# Fitting a minibinder to a Bacillaceae glycosyl transferase

A protein surface that mixes oily side chains with charged and polar ones poses a double problem. A binder has to cover the hydrophobic parts closely, yet any polar group it shields from water needs a new partner to offset the cost. The target here, a family 2 glycosyl transferase from Bacillaceae (possibly a single domain of it), presented such a site, with phenylalanines, asparagines and lysines spread over helices and loops.

Target sequence: MISILIPFQTDRGPRQKAFEWIKQFYAHNMKGTEICVGSCKTKPFSKAQAVNNAASNAKGEVFIILDADMICSPSILRQSVQLLDKYPWIIPYSTVKNISKSSTKQLMNASPAWPLPSNIQTKINYFGKALPVGGINVLPKKCFFNIGGFDERFVGWGGEDDAFACAVNTLCGRYKRLKTSVYHLWHPKSPVRHNPYYAKNTALAHRYCNSSNDKHAIKQIINERFHF

Starting design, an 80-residue minibinder: MREIRLRLRVRAGGKTYEPEASFDSPEDVIIFLQFLRQRIYPDMTPEERERYDRILEELRAAAGDEEAFRRAVRRAEEAL

Folding the sequences together gives this model.
Amino acid sequence: MISILIPFQTDRGPRQKAFEWIKQFYAHNMKGTEICVGSCKTKPFSKAQAVNNAASNAKGEVFIILDADMICSPSILRQSVQLLDKYPWIIPYSTVKNISKSSTKQLMNASPAWPLPSNIQTKINYFGKALPVGGINVLPKKCFFNIGGFDERFVGWGGEDDAFACAVNTLCGRYKRLKTSVYHLWHPKSPVRHNPYYAKNTALAHRYCNSSNDKHAIKQIINERFHF
Amino acid sequence: MREIRLRLRVRAGGKTYEPEASFDSPEDVIIFLQFLRQRIYPDMTPEERERYDRILEELRAAAGDEEAFRRAVRRAEEAL
Repeated sequence: MISILIPFQTDRGPRQKAFEWIKQFYAHNMKGTEICVGSCKTKPFSKAQAVNNAASNAKGEVFIILDADMICSPSILRQSVQLLDKYPWIIPYSTVKNISKSSTKQLMNASPAWPLPSNIQTKINYFGKALPVGGINVLPKKCFFNIGGFDERFVGWGGEDDAFACAVNTLCGRYKRLKTSVYHLWHPKSPVRHNPYYAKNTALAHRYCNSSNDKHAIKQIINERFHF
Repeated sequence: MREIRLRLRVRAGGKTYEPEASFDSPEDVIIFLQFLRQRIYPDMTPEERERYDRILEELRAAAGDEEAFRRAVRRAEEAL
């Protein structure tokens, strides 16, 4: 069985509408899966806490961690699950297409179907240094819990996905990235540089990634989460 | 070490958590139980917290002996 973990905290506005569409999209197009939604109590939003809350009672042997505004082909997600027989975990994309505001509105006013309408307007998101490791992850439940999930010391945007990927790569094995496209729904921009925790998040992410390939060092960082 | 399968039914106030997972080592079981603790501890009664923490201590104490650890896991499944 597959559990789709969606971290989400309502804004009672555009993100809520997009989230309801996303939930219906996967409920319809990924039948036989469990959709687990998790929220957080922190301000600003913590994806790490939200994913961990979604996972805490999830029943599937495979987790698909999906940001609440990401659209991926159902067939690519199912292929990614099958590829876990060969690879420790999957990042099922190498290209992110940002859907325009007007095309997002078009989608939100229609039943969520795959394939997406051919007339939606998108723009490729260029990431500069390196491809992201978040947005969509496919991994065994065993792997997720063996690293203690996401590190909840991350609050607000930044670093949690990099730290998670470094931990999974070190303790479970390196991901396989697929050469496919995913879609990002439009939402009003939030300035990520106004996160008061950004510098602390960055330093913590660097600790994880500087410890890559050192299982003992990674386990030490993980165990710090649980000291009182 | 052989696979360690864990099936719990943990009460935290008015809520019930029923995790089922498998692990390759005592360390991985302990990491998972600490992960779960972080989630549920705020909602637990003092009695529930004491029971959970006692079980976690018993598992840590048994971590160096496979058969002792497996017995401690069975006790945890019965107590939680």

Every structure and binding outcome below came from computation, and none from experiment. Each step made one mutation in the incumbent, meaning the best design up to that point, and was judged against it.

## Step 1: Asp24 to His

Asp24, in a binder loop, formed a salt bridge with the target's Lys142. I'd call its mutation to His a heavy loser for predicted binding, and the starting design remained the incumbent.

His24 only grazed the lysine. Histidine is mostly uncharged at neutral pH, so the likely cause was the loss of a negative partner for the lysine's positive charge.

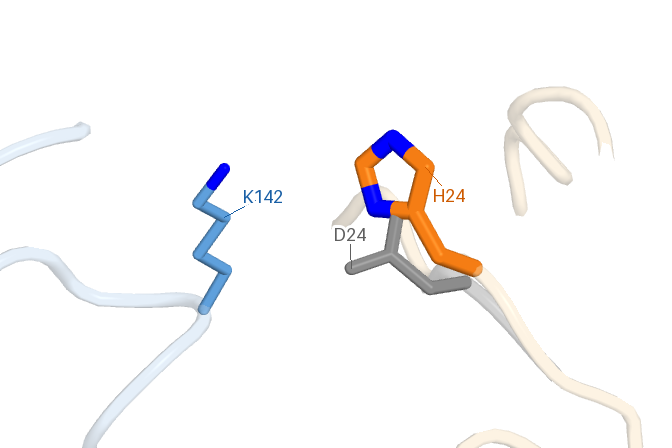
Binder Asp24 to His beside target Lys142, with the old side chain in gray, the new one in orange and the target residue in blue. The close-ups each come from a single predicted structure, whose polar contacts are dashed; the description keeps to bonds found in a majority of the models.

## Step 2: Phe35 to Ile

Phe35, on the binder's first helix, nestled against the target's Asn52, Phe144, Phe145 and Gly148. When Ile was introduced here, predicted binding weakened, and the mutation was dropped.

Ile35 lost target Phe144, kept the other partners and reached Phe226. The binder shifted, bringing its Ala21, Phe23 and Glu27 against the target's Lys141, Phe145 and Phe228, respectively. Meanwhile, binder Glu27 lost its salt bridge to target Lys219, Arg37 left target Phe228, and Gln38 lost its hydrogen bond to the target's Arg225 backbone. A short, branched side chain probably could not fill the space that suited a flat ring.

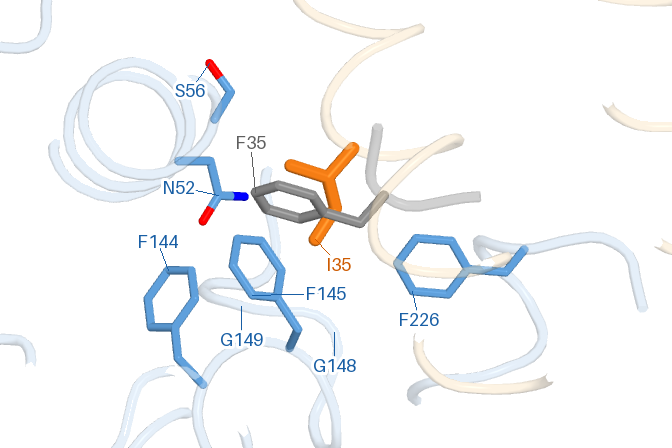
Binder Phe35 to Ile among target residues including Asn52, Phe144, Phe145, Gly148 and Phe226.

## Step 3: Phe35 to Leu

The same binder ring, with its contacts to target Asn52, Phe144, Phe145 and Gly148, was next changed to Leu. From what the model said, this likely diminished binding, so Phe35 stayed.

Leu35 touched the target's Phe145 and Phe226. New contacts from binder Glu27 and Ile30 to target Phe228 came alongside losses at binder Arg37 and Gln38. Leucine branches farther from the backbone than isoleucine, yet both fell short, which suggested that the position needed the ring's size or shape as well as its hydrophobicity.

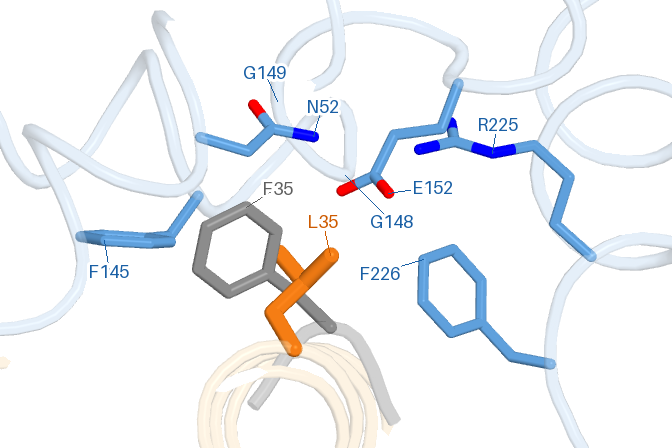
Binder Phe35 to Leu, with target residues including Asn52, Phe145, Gly148 and Phe226.

## Step 4: Phe35 to Thr

This mutation put a small, hydroxyl-bearing side chain where binder Phe35 had met the target's Phe144 and Phe145. With Thr present, the binder's hold was predicted to loosen greatly, and the incumbent stood.

The model could not place the binder reliably, so there were no trustworthy new contacts to read. Threonine branches like isoleucine but is smaller and more polar, and it plausibly left the target's aromatic patch poorly covered.

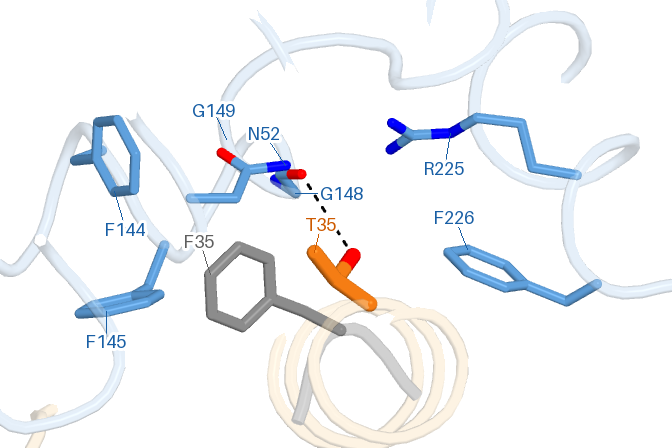
Binder Phe35 to Thr, with target residues including Asn52, Phe144, Phe145 and Gly148.

## Step 5: Ala21 to Leu

Ala21, on the binder's third strand, lay just within reach of the target's Lys141 and Phe145. The entry for Leu read: essentially no change in predicted binding. Ala21 was retained.

Leu21 did settle against both target residues, but added contact does not guarantee a gain. Perhaps the cost of ordering a larger side chain next to a charged group offset the extra burial.

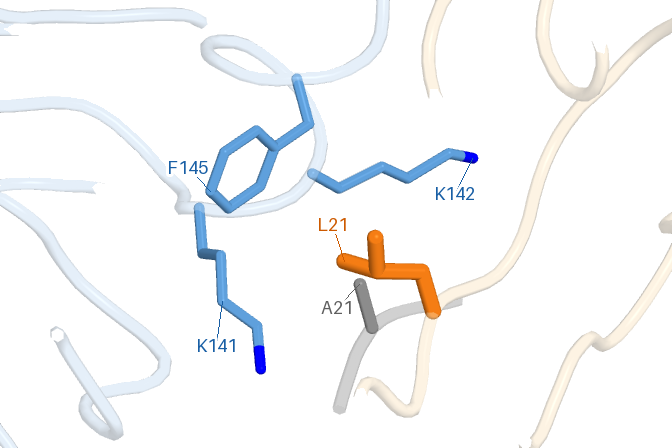
Binder Ala21 to Leu near target Lys141, Lys142 and Phe145.

## Step 6: Phe35 to Arg

Here a long, positively charged side chain replaced the binder ring that lay against target Asn52, Phe144, Phe145 and Gly148. The computed binding verdict: greatly worsened, with the incumbent unchanged.

No dependable bound arrangement emerged. Arginine has a flat end, but removing water from its charge is costly, which probably made it a poor match for this patch. Both polar replacements had fared worse than the aliphatic ones, and none had matched phenylalanine.

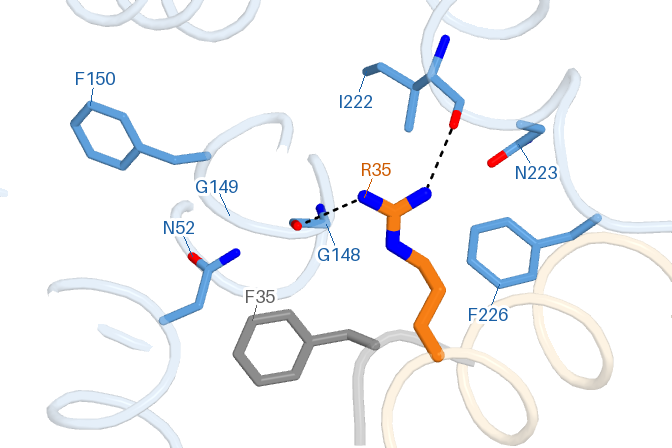
Binder Phe35 to Arg, with target residues including Asn52, Gly148, Ile222 and Phe226.

## Step 7: Tyr17 to Gln

Tyr17, on the binder's second strand, rested against Asn57 in a target loop. I'd call its mutation to Gln neutral for predicted binding, and it was not carried forward.

Gln17 only brushed the target's Ser56 and Asn57. Elsewhere, binder Phe35 gained contact with target Ser56, while binder Arg37 lost target Phe228. The tyrosine ring appeared dispensable, at least when another fairly long polar side chain took its place.

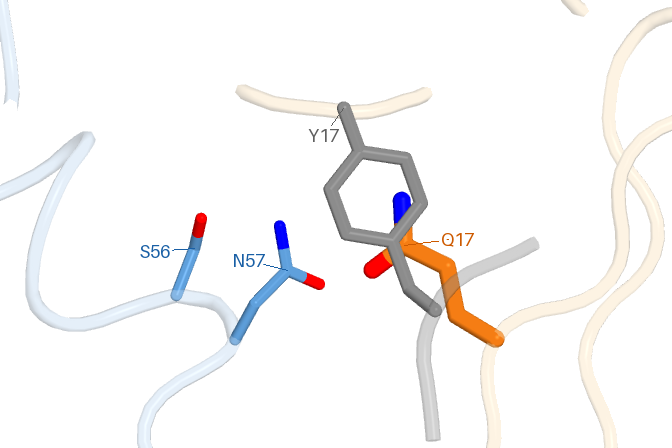
Binder Tyr17 to Gln beside target Ser56 and Asn57.

## Step 8: Thr16 to Val

Thr16, also on the binder's second strand, had no consistent contact with the target. When Val was introduced, modelled binding was left essentially unchanged, so the incumbent kept Thr16.

Val16 made only glancing contact with the target's Asn57. Threonine and valine have similar shapes and both suit strands, so trading a hydroxyl for a methyl at the edge of the interface probably disturbed little.

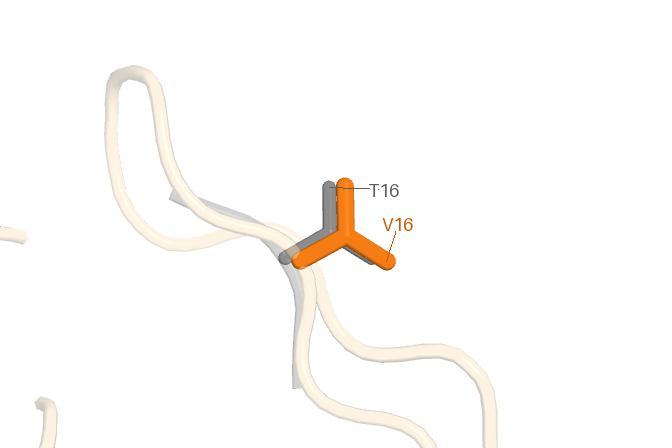
Binder Thr16 to Val, with no target residue close enough to be drawn.

## Step 9: Arg39 to Lys

Arg39, on the binder's first helix, lay against the target's Asn52 and Ser56, hydrogen-bonded to Asn53 and formed a salt bridge with Glu152. According to the model, the mutation to Lys likely enhanced binding, and this design became the incumbent.

Lys39 preserved all those interactions and added close packing with target Asn53 and Glu152, although binder Gln38 lost its hydrogen bond to the target's Arg225 backbone. Lysine carries the same charge on a smaller head group, which may have fitted more snugly among these polar residues.

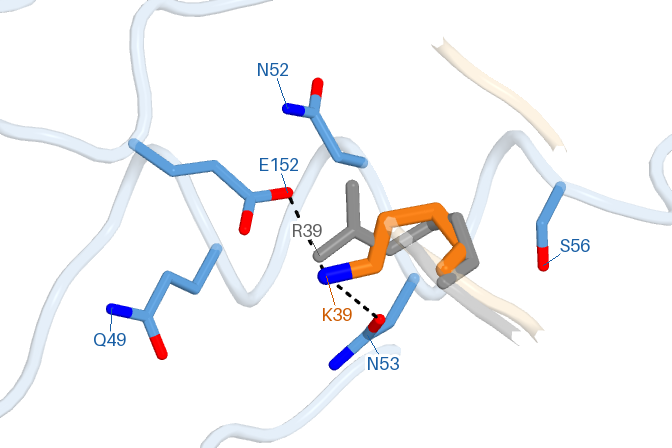
Binder Arg39 to Lys among target Gln49, Asn52, Asn53, Ser56 and Glu152.

## Step 10: Arg37 to Met

In the incumbent, now carrying Lys39, Arg37 on the first helix leaned against the target's Phe228. With Met in its place, the binder's hold was expected to loosen sharply, and the mutation was discarded.

The bound position became too uncertain for contacts to explain the result. Losing the Phe228 contact had been tolerated in step 7, so arginine's charge or polarity may have mattered in some other way, perhaps within the binder itself.

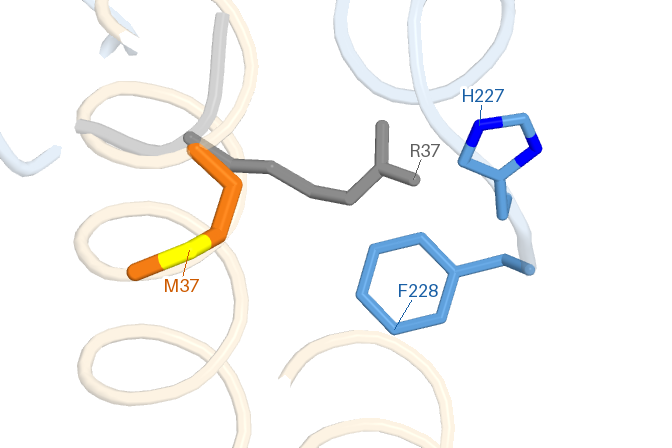
Binder Arg37 to Met near target His227 and Phe228.

## Step 11: Phe32 to Met

Phe32, on the binder's first helix, met another aromatic ring, the target's Phe145. The entry for Met read: a large regression in predicted binding. The incumbent kept Phe32.

Met32 still touched Phe145, so the contacts alone did not explain the drop. One possibility is that a rigid ring offered a broad packing surface that a slender, flexible methionine could not reproduce.

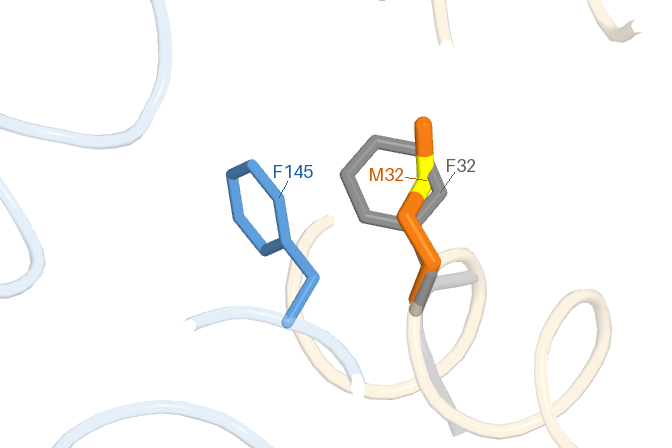
Binder Phe32 to Met beside target Phe145.

## Step 12: Ala21 to Asn

In this incumbent, Ala21 on the third strand made only faint contact with the target's Lys141. The computed binding verdict for Asn: improved. The design carrying both Asn21 and Lys39 became the incumbent.

Asn21 formed a hydrogen bond with Lys141. Farther away, binder Asp28 gained a salt bridge to target Lys219, and binder Ile31 regained the contact with target Ile222 seen in the starting design. Leucine had added packing here without benefit, albeit before Lys39 was present, so the gain plausibly came from a specific polar pairing and the adjustments that accompanied it.

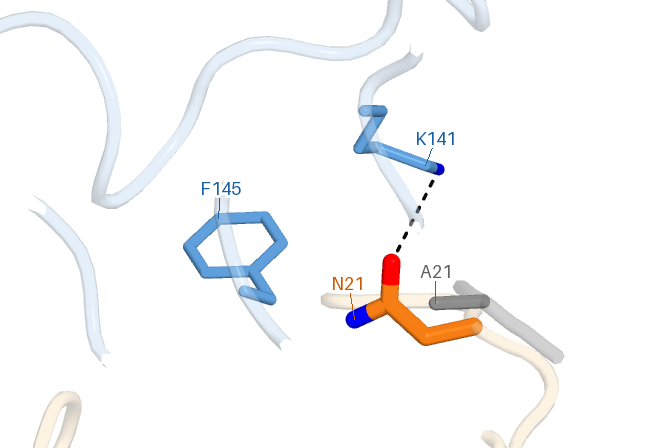
Binder Ala21 to Asn near target Lys141 and Phe145.

## Step 13: Arg60 to His

Arg60, on the incumbent's second helix, lay against the target's Phe228. I'd call its mutation to His neutral for modelled binding, and Arg60 stayed.

His60 kept that contact, while a hydrogen bond from binder Gln38 to target Glu152 disappeared. Both side chains have flat groups that can rest against an aromatic ring, which may have mattered more here than a full positive charge.

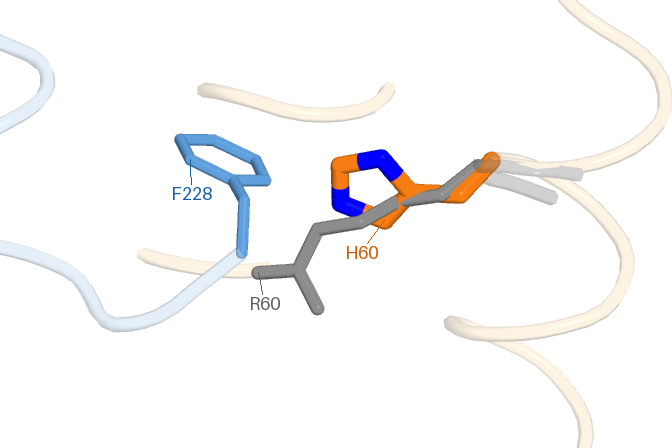
Binder Arg60 to His beside target Phe228.

## Step 14: Ile31 to Gly

Ile31, on the binder's first helix, made a hydrophobic contact with the target's Ile222. When Gly was introduced, predicted binding weakened, and the incumbent was retained.

Gly31 merely skimmed target Phe145 and Asn146, and the binder moved. Its Tyr17 left target Ser56 and Asn57, and the backbone hydrogen bond to target Lys141 passed from binder Glu20 to Ser22. Binder Asn21 gained a hydrogen bond to the target's Ala58 backbone, while binder Lys15 approached the like-charged target Lys41. Removing the side chain probably took away a hydrophobic support, and glycine's flexibility may also have unsettled the helix.

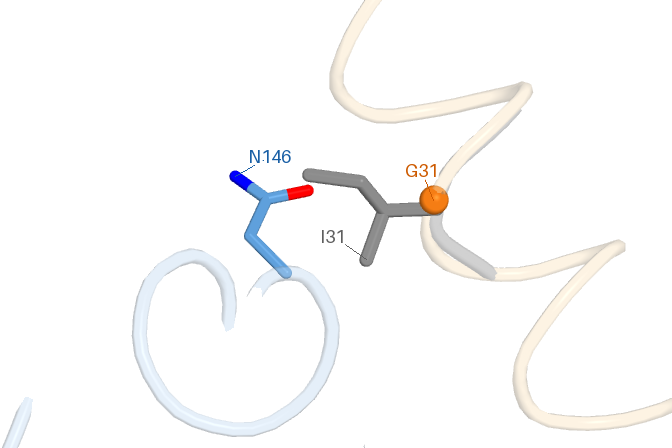
Binder Ile31 to Gly near target Asn146, with the old binder laid onto the new pose.

## Step 15: Tyr17 to Ala

The incumbent's Tyr17 lay across the target's Ser56 and Asn57. From what the model said, trimming it to Ala likely diminished binding, so the mutation was not kept.

Ala17 made no lasting contact with the target. Binder Lys39 also lost its close packing with target Asn53 and Glu152, and binder Arg37 left target Phe228. Because glutamine had been tolerated, this position seemed to need reach more than aromaticity, though the two mutations were made in different incumbents.

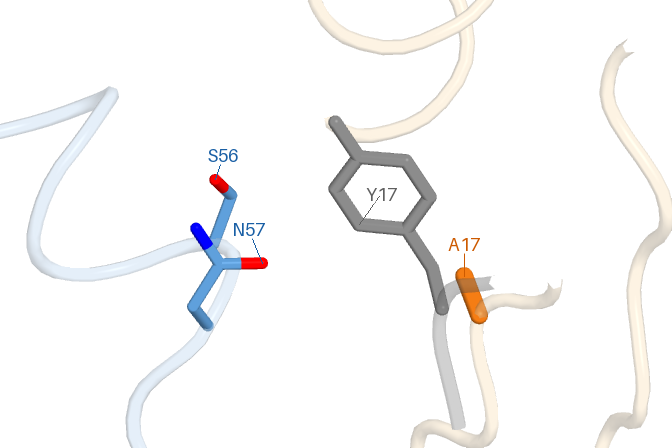
Binder Tyr17 to Ala beside target Ser56 and Asn57.

## The final design

The best design overall was the incumbent from step 12, carrying Arg39 to Lys and Ala21 to Asn. Its predicted binding was far better than that of the starting design, and its interface was modelled with confidence.

Final sequence: MREIRLRLRVRAGGKTYEPENSFDSPEDVIIFLQFLRQKIYPDMTPEERERYDRILEELRAAAGDEEAFRRAVRRAEEAL

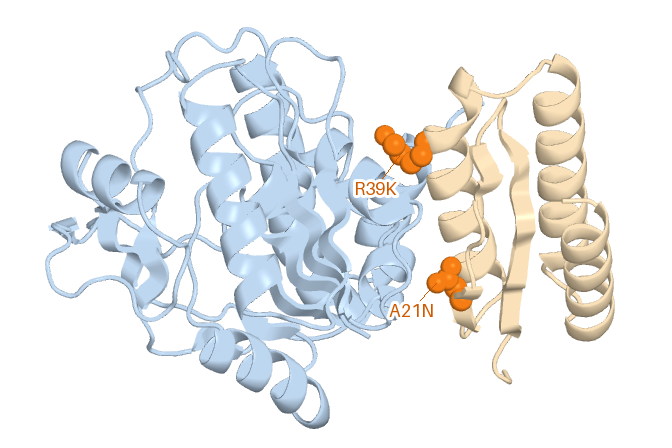
The whole final complex, with the target in pale blue, the binder in pale orange and the changed side chains, Asn21 and Lys39, as orange spheres.

## What this target wants from a binder

The predictions favored a hydrophobic center on the binder's first helix, with Phe35 against target Phe144, Phe145 and Gly148, Phe32 against target Phe145, and Ile31 against target Ile222. Both phenylalanines outperformed every replacement tried.

Around that center, they favored matched polar partners: binder Asp24 for target Lys142, a lysine at binder position 39 for target Asn53 and Glu152, and a hydrogen-bonding asparagine at position 21 for target Lys141. Binder Glu27 and Asp28 also paired with target Lys219, though neither was tested by mutation. At the edges, the binder did best keeping Arg37 near target Phe228 and a side chain at position 17 long enough to reach target Ser56 and Asn57. Binder positions 16 and 60 tolerated the one alternative each received.

The binder mutations to avoid, by these predictions, were those that removed the charge at 24 or 37, cut back the side chain at 17 or 31 to almost nothing, or gave up the ring at 32 or 35, where a polar or charged replacement for Phe35 was especially costly.